Scientist: The target is the TnpV protein from Bacillota: MKIKYHKVGDYYYPNLEINKDKVHLSKYGRMKLIFMKEYQKGLYFKLLSTNELNNYLQTIDVEASELYDQLLVDFKKKRNITGNMKEKNQMLWIQEMNNVEICIDELIKNEVIYA

The starting antibody Fv, with heavy (HC) and light (LC) chains each numbered sequentially, is: VH: EVQLQQSGPELVKPGASVKMSCKASGYTITSYYNHWVKQKPGQGLEWIGYIYPGLYIIKYNEKFKGKATLTSDKSSSTAYMELSSLTSEDSAVYYCAREYARPYWGQGTLVTVSA VL: DIVMTQSPATLSVTPGDRVSLSCRASQSIKMFLHWYRQKSHESPRLLIKYAELLASGIPSRFSGSGSGSDFTLSINSVEPEDVGVYYCQNSVQNLPTFGSGTKLEIK

The two are predicted to dock like this:
């Protein structure tokens, strides 16, 4: 990706719209982007100006997805959520899966996104 | 296959400095927080700080600001900690660790400060 | 700062005993609590993550419970290899803090 710059005083700044084709991000990569723009502005600007932002966000996506997959296995084992449960009592299975999803989402936010 | 290999024991005099290393294999250090932990003989664990090498983000426990300096070398996949102005209170085993939720710990580096 | 308080400081047991180790946080840490065991001359090893989840390769005799500010590590039948110091560790706000530890020893 090539970054174009404009001059303000003695300094050059990257143009905000340097690539119309965005890297495909999962919800966690998008969450990280939002968090950086609001609470890590210096880091956001640095990564944008060095053309490293998209690669970093993809790394976050991968890390979050790997953690999600592991936690899902762990919680399903701990809470005994099985295919047999889904077959015999679909409403209970949906309720338990939703509860697990909420827990995993909070964990990933704490460990990966808001870190 | 993930391993954190720490440098060997150090015997140093009061007032000197020591720099220890933590070499990572099996993963890319630029994508993970690298933590350092102190343990004095017969005592508990005390967090020193972390470095996120990919973005050069460093955070210290207030107790160790001015004592510890965290750096890294991306090309050798190695994190470093330097302890300055050593006293007998700095005699301890020092661990490096990757992310506590998905933990890999180095074997520890023994530092002995002796007059 | 979040203070992690562990009790008892030392626990002497006979192999086969059921034991419970307590960890209390000075404020709610939700489920962001982890348990480690450190054997003599070794680095800490994760036993339980996120209060209740058994870590990979850890025997099922270990279990964790609790949320908020009060947490328990249980060993339902202590084995001689379980000798060591057990630490709880919070991970809230990416500022890890450790409890003072519980030493588990065999009579």
């Amino acid at each position: 990706m090539k970054i174009k710059y404009h001059k303000v005083g003695d300094y050059y700044y990257p143009n905000l719209e340097i690539n119309k084709d965005k890297v495909h991000l999962s919800k966690y990569g998008r969450m990280k982007l939002i968090f950086m723009k609001e609470y890590q502005k210096g880091l956001y600007f640095k990564l944008l100006s060095t053309n490293e932002l998209n690669n970093y966000l993809q790394t976050i996506d991968v890390e979050a997805s790997e953690l999600y997959d592991q936690l899902l296995v762990d919680f399903k084992k701990k809470r005994n959520i099985t295919g047999n449960m889904k077959e015999k009592n679909q409403m209970l299975w949906i309720q338990e899966m939703n509860n697990v999803e909420i827990c995993i989402d909070e964990l990933i936010k704490n460990e990966v996104i808001y870190a | 296959e993930v391993q954190l290999q720490q440098s060997g024991p150090e015997l140093v005099k009061p007032g000197a400095s020591v720099k220890m290393s933590c070499k990572a294999s099996g993963y890319t250090i630029t994508s993970y927080y690298n933590h350092w932990v102190k343990q004095k003989p017969g005592q508990g664990l005390e967090w020193i700080g972390y470095i996120y090498p990919g973005l050069y983000i460093i955070k210290y426990n207030e107790k160790f600001k001015g004592k510890a300096t965290l750096t890294s070398d991306k090309s050798s996949s190695t994190a470093y900690m330097e302890l300055s102005s050593l006293t007998s209170e700095d005699s301890a085993v020092y661990y490096c660790a990757r992310e506590y939720a998905r933990p890999y710990w180095g074997q520890g580096t023994l530092v002995t400060v002796s007059a | 700062d979040i203070v992690m308080t562990q009790s008892p400081a030392t626990l002497s047991v006979t192999p086969g005993d059921r034991v419970s180790l307590s960890c209390r946080a000075s404020q709610s840490i939700k489920m962001f609590l982890h348990w480690y065991r450190q054997k003599s001359h070794e680095s800490p090893r994760l036993l339980i993550k996120y209060a209740e989840l058994l870590a990979s390769g850890i025997p099922s005799r270990f279990s964790g419970s609790g949320s908020g500010s009060d947490f328990t590590l249980s060993i339902n039948s202590v084995e001689p290899e379980d000798v060591g110091v057990y630490y709880c560790q919070n991970s809230v706000q990416n500022l890890p803090t450790f409890g003072s530890g519980t030493k588990l020893e065999i009579k």

Colleague: All structures and changes in binding here come from computation, not measurement.

Scientist: What happens with HC Y33E, HC A101Y and LC S91N together?

Colleague: Predicted binding is about the same, so the starting design remains the working design. In CDR-H3, HC A101 only grazes target E111, whereas tyrosine lies against target L67, Q70 and L71 and hydrogen-bonds to D74. Meanwhile, HC Y33E in CDR-H1 gives up packing and a hydrogen bond with target A115. LC S91N in CDR-L3 preserves the bonds to target N110 and E111. Gains and losses may cancel.

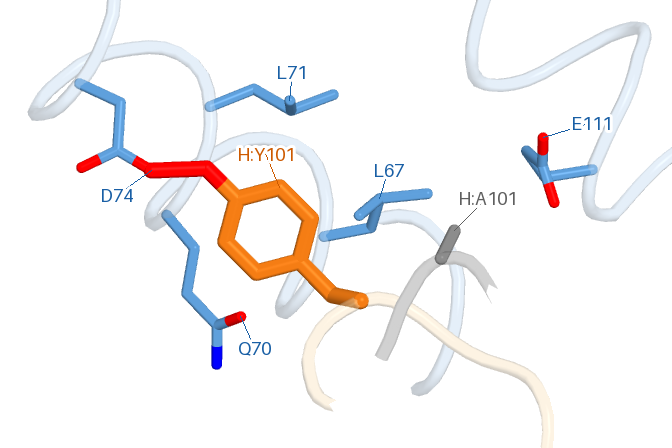
HC A101Y is shown with the old side chain gray, the new one orange, and target L67, Q70, L71, D74 and E111 blue. Dashes in these pictures mark polar contacts in a single prediction; only those that persist from model to model count as bonds in the text.

Scientist: What about HC Y33F, HC A101G and LC Y50K?

Colleague: That variant ranks far worse and is dropped. In CDR-L2, LC Y50 rests against target L71, L107 and E111. Lysine might suit the glutamate but would probably cover the leucines poorly. The other replacements remove the HC Y33 hydroxyl and may loosen CDR-H3. The variant cannot be placed reliably on the target, so the cause stays uncertain.

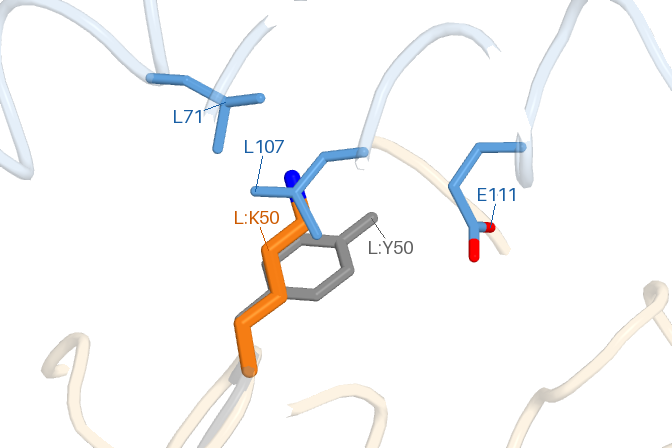
LC Y50K is overlaid on the earlier design's pose beside target L71, L107 and E111.

Scientist: And HC R102K with LC F32H and LC L53V?

Colleague: They are expected to hurt greatly, and none is kept. In the working design, LC F32 in CDR-L1 meets target E106, L107 and N110, and LC L53 in CDR-L2 meets target D74, F75 and K78. HC R102 in CDR-H3 only skims the target. A more polar ring and a shorter side chain could weaken the light chain's packing, but there is no dependable bound structure to confirm it.

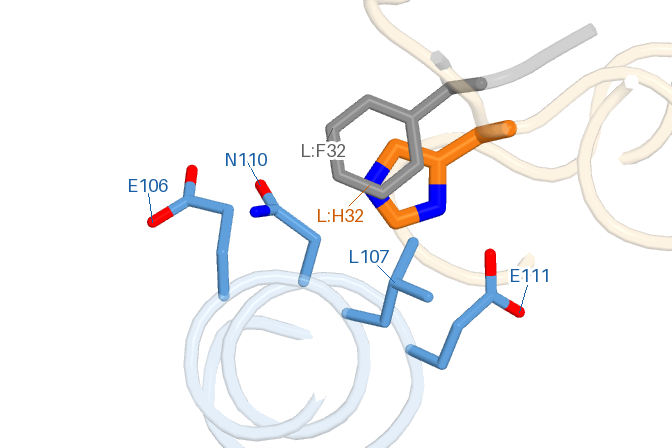
LC F32H appears with target E106, L107, N110 and E111.

Scientist: What does HC S31T do alone?

Colleague: It leaves predicted binding essentially unchanged and is not retained. This CDR-H1 serine lightly touches target T59 and E63. Threonine, with its extra methyl group, settles against T59, but that small contact apparently adds little.

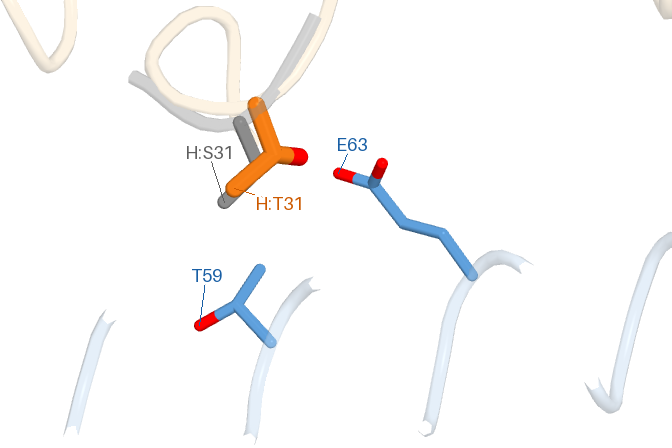
HC S31T is drawn beside target T59 and E63.

Scientist: How does HC L55F fare?

Colleague: It is predicted to bind more tightly and becomes the working design. The CDR-H2 leucine contacts target L43, L47 and Y56. Phenylalanine leaves L43 but adds target E52, N55 and T59, plus a backbone hydrogen bond to K46. Nearby, HC Y52 gains a hydrogen bond to target E63, HC Y56 gains a backbone bond to target K46, and HC I57 meets target Y56. The benefit may come from how the whole loop sits as well as from the ring.

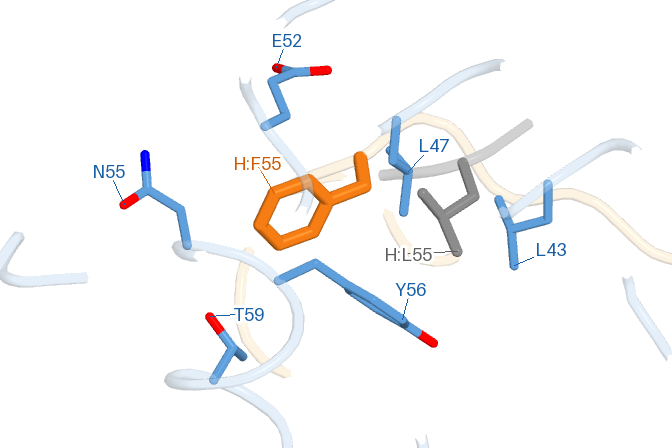
HC L55F is shown among target L43, L47, E52, N55, Y56 and T59.

Scientist: What comes of HC F55L, HC R102K and LC L53I?

Colleague: The predicted effect is strongly negative, so HC F55 stays. Returning to leucine loses contact with target N55 and T59, and the loop's bonds to target K46 and E63 disappear. HC R102 forms a salt bridge with target E66 in the working design, which lysine fails to maintain despite its matching charge. LC I53 loses target K78. Any of these could contribute.

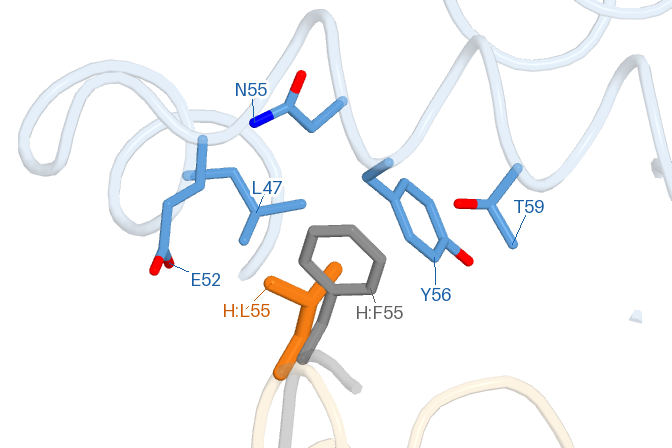
HC F55L appears with target L47, E52, N55, Y56 and T59.

Scientist: What about HC Y50V?

Colleague: It ranks about level and is not adopted. This CDR-H2 tyrosine just brushes target A115, and valine makes no lasting contact, suggesting that the ring contributes little there.

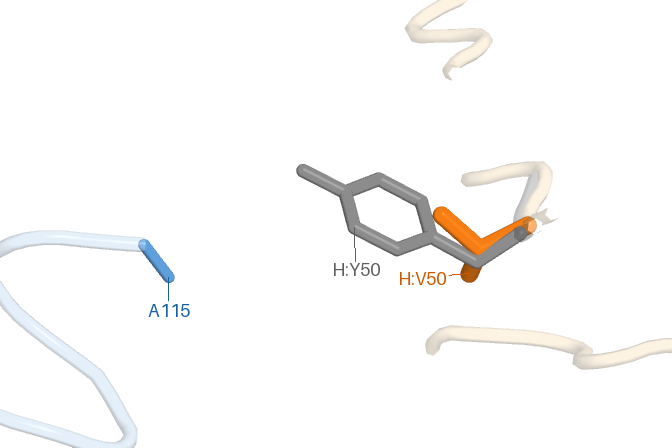
HC Y50V is drawn with target A115.

Scientist: How about the step with HC R102H, LC Y50R and LC N94G?

Colleague: It is predicted to bind far more weakly and is set aside. It replaces the arginine paired with target E66, the ring against target L71, L107 and E111, and the CDR-L3 asparagine resting on target A115. Histidine is shorter than arginine and mostly neutral, so it is a doubtful partner for glutamate. The new contacts are too uncertain to describe.

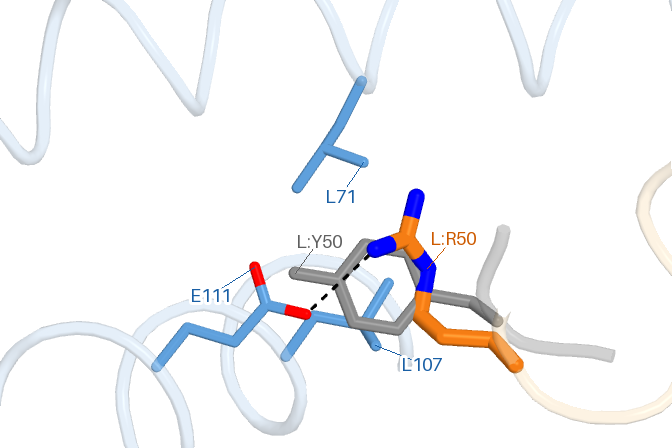
LC Y50R is shown beside target L71, L107 and E111.

Scientist: And HC Y52H, HC A101P and LC Y50L?

Colleague: This combination ranks much worse, leaving the working design unchanged. HC H52 loses the hydrogen bond to target E63, and HC P101 only grazes target L67 and Q70. LC L50 keeps target L107 but loses packing with L71 and E111, so hydrophobicity alone may not replace tyrosine's reach. HC F55 also shifts from target K46, L47 and E52 toward I60 and E63. The separate effects cannot be untangled.

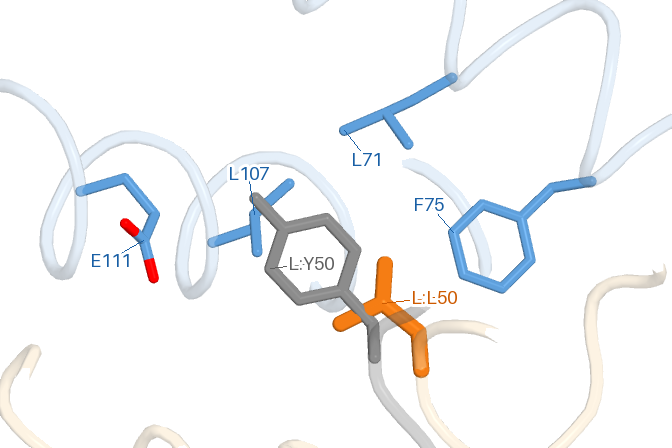
LC Y50L appears among target L71, F75, L107 and E111.

Scientist: What do HC Y56G, HC R102H and LC K49V do?

Colleague: Together they are expected to hurt badly and are discarded. LC K49, a framework residue, forms a salt bridge with target D74 that valine cannot make, and HC R102H puts the pairing with target E66 at risk. HC Y56 has a backbone bond to target K46, which glycine could retain. Lost charge pairing is plausible, though the modelled complex is unreliable.

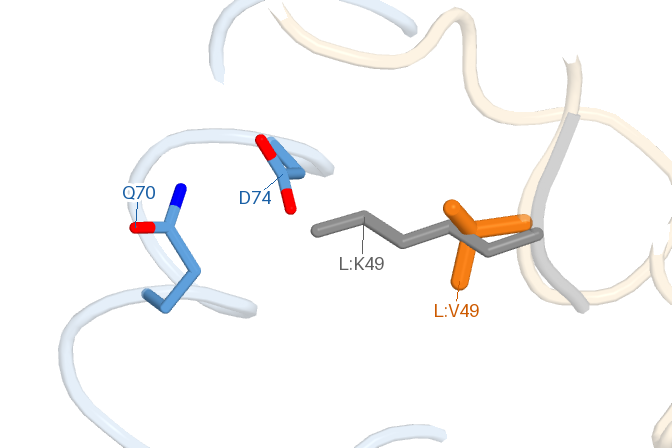
LC K49V is superimposed on the earlier design's pose near target Q70 and D74.

Scientist: What about HC R102F, LC Y50R and LC N94L?

Colleague: Predicted binding is again far weaker, and nothing carries forward. Phenylalanine has no charge to offer target E66, arginine could bring a charge against target L71 and L107, and leucine changes the contact with target A115. These are inferences from the old contacts, since no trustworthy arrangement emerges for the variant.

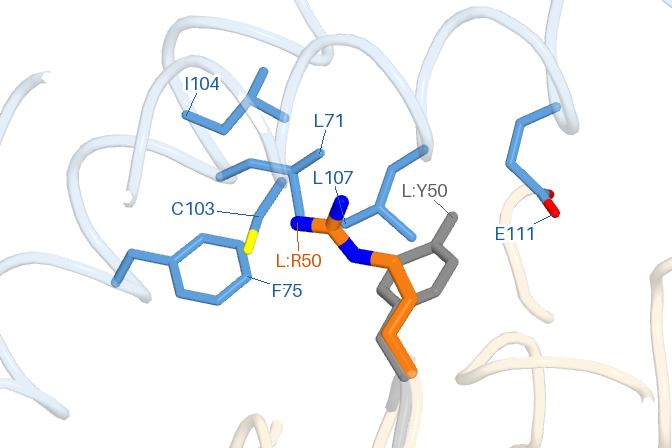
LC Y50R is laid over the earlier design's pose with target L71, F75, C103, I104, L107 and E111.

Scientist: How does LC V92L compare?

Colleague: The predicted effect is neutral, so valine stays. Either side chain at this CDR-L3 position makes only glancing contact with target N110, and the added bulk finds no new partner.

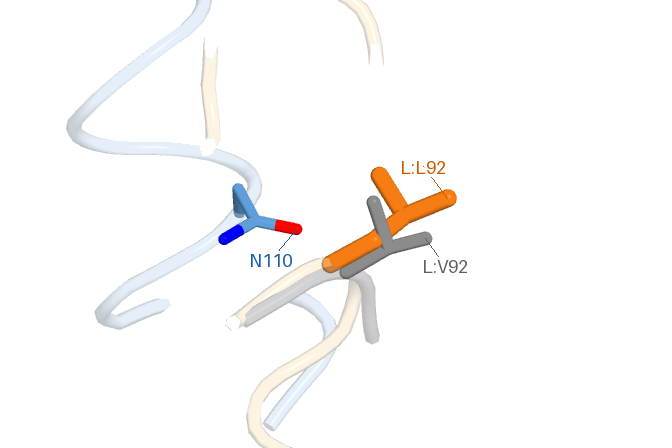
LC V92L is drawn next to target N110.

Scientist: What happens with HC G54K, HC A101Y and LC F32L?

Colleague: The variant is predicted to bind much more tightly, and all three enter the working design. Where alanine hardly reaches the target, HC Y101 lies along target L67, Q70, L71 and D74 and hydrogen-bonds to D74. A ring with a hydroxyl suits that mix of leucines and polar groups. LC L32 keeps target L107 and N110 while trading E106 for E111. HC K54 in CDR-H2 skims target N55 and T59, where glycine has no stable contact.

Elsewhere, HC Y100 gains packing with target E111, as do LC M31 and LC E52 with target F75. LC K30 and LC M31 let go of target E106, and HC F55 loses its bond to target K46. HC Y101 makes the most conspicuous addition, but it also appears in the neutral first step, so the credit belongs to the combination.

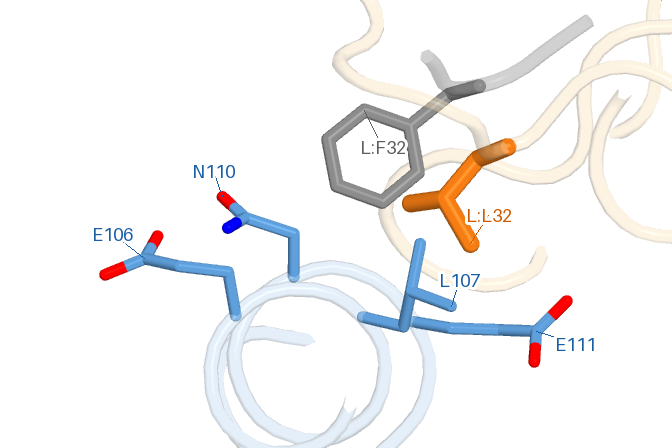
LC F32L is shown with target E106, L107, N110 and E111.

Scientist: And HC Y56G by itself?

Colleague: It ranks about the same and is not kept. Glycine preserves the backbone hydrogen bond to target K46, so the side chain seems dispensable. That points toward HC R102H or LC K49V in the earlier step with HC Y56G, although the background differs.

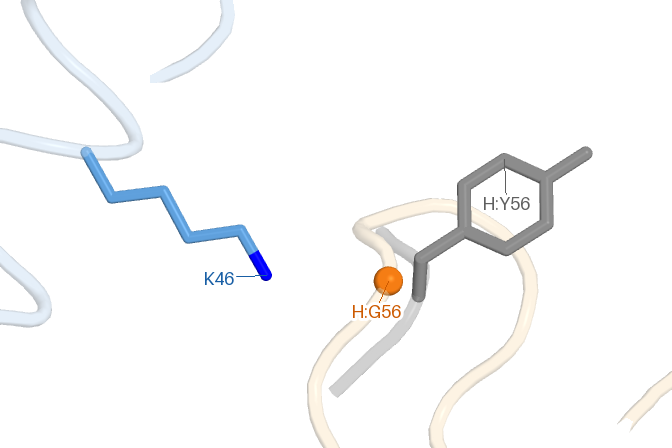
HC Y56G appears beside target K46.

Scientist: What does HC F55P do?

Colleague: It is expected neither to help nor to hurt, and phenylalanine stays. The ring now contacts target N55, Y56 and T59, whereas proline meets target L47, E52 and Y56, and HC Y33 gains a hydrogen bond to target Y56. Those contacts may compensate, so an aromatic ring does not appear essential in this background.

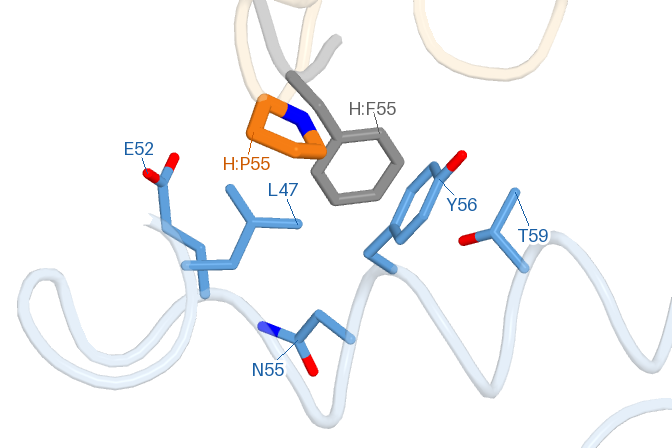
HC F55P is drawn among target L47, E52, N55, Y56 and T59.

Scientist: Which design is best overall?

Colleague: The one carrying HC G54K, HC L55F, HC A101Y and LC F32L ranks far better than the start, with a confidently modelled interface. Its sequence is: VH: EVQLQQSGPELVKPGASVKMSCKASGYTITSYYNHWVKQKPGQGLEWIGYIYPKFYIIKYNEKFKGKATLTSDKSSSTAYMELSSLTSEDSAVYYCAREYYRPYWGQGTLVTVSA VL: DIVMTQSPATLSVTPGDRVSLSCRASQSIKMLLHWYRQKSHESPRLLIKYAELLASGIPSRFSGSGSGSDFTLSINSVEPEDVGVYYCQNSVQNLPTFGSGTKLEIK

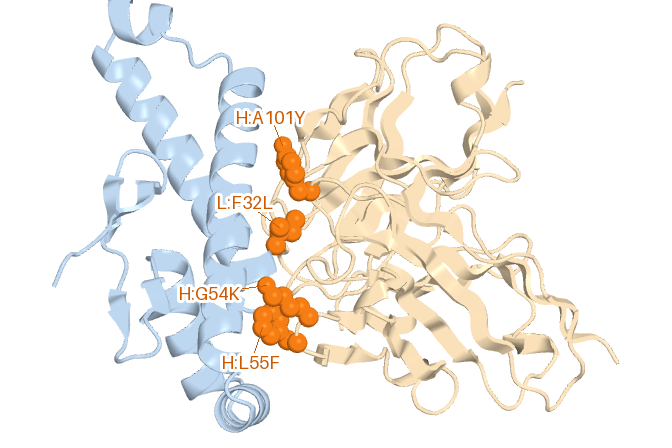
The final complex shows the target in pale blue and the binder in pale orange, with side chains that differ from the start as orange spheres.

Scientist: What does this target want from a binder?

Colleague: The predictions favor hydrophobic packing along its helices, with polar partners for its charged residues. Tyrosines at HC 101 and LC 50 cover target L67, L71 and L107 while hydrogen-bonding to D74 and E111. Leucines at LC 32 and LC 53 add packing around target L107 and F75. LC K49 and LC E52 supply opposite charges for target D74 and R79, while HC Y52 and LC S91 hydrogen-bond to target E63 and E111. Against target Y56, HC 55 favors phenylalanine over leucine, with proline tolerated in the final design.

The predictions argue against replacing LC Y50 or HC R102, since every step that does so ranks far worse. Neither is changed alone, however, and HC R102 is not among the final design's main contacts. Losing the bonds to target E63 or D74 also looks risky, while adding bulk at HC 31 or LC 92 brings no expected gain.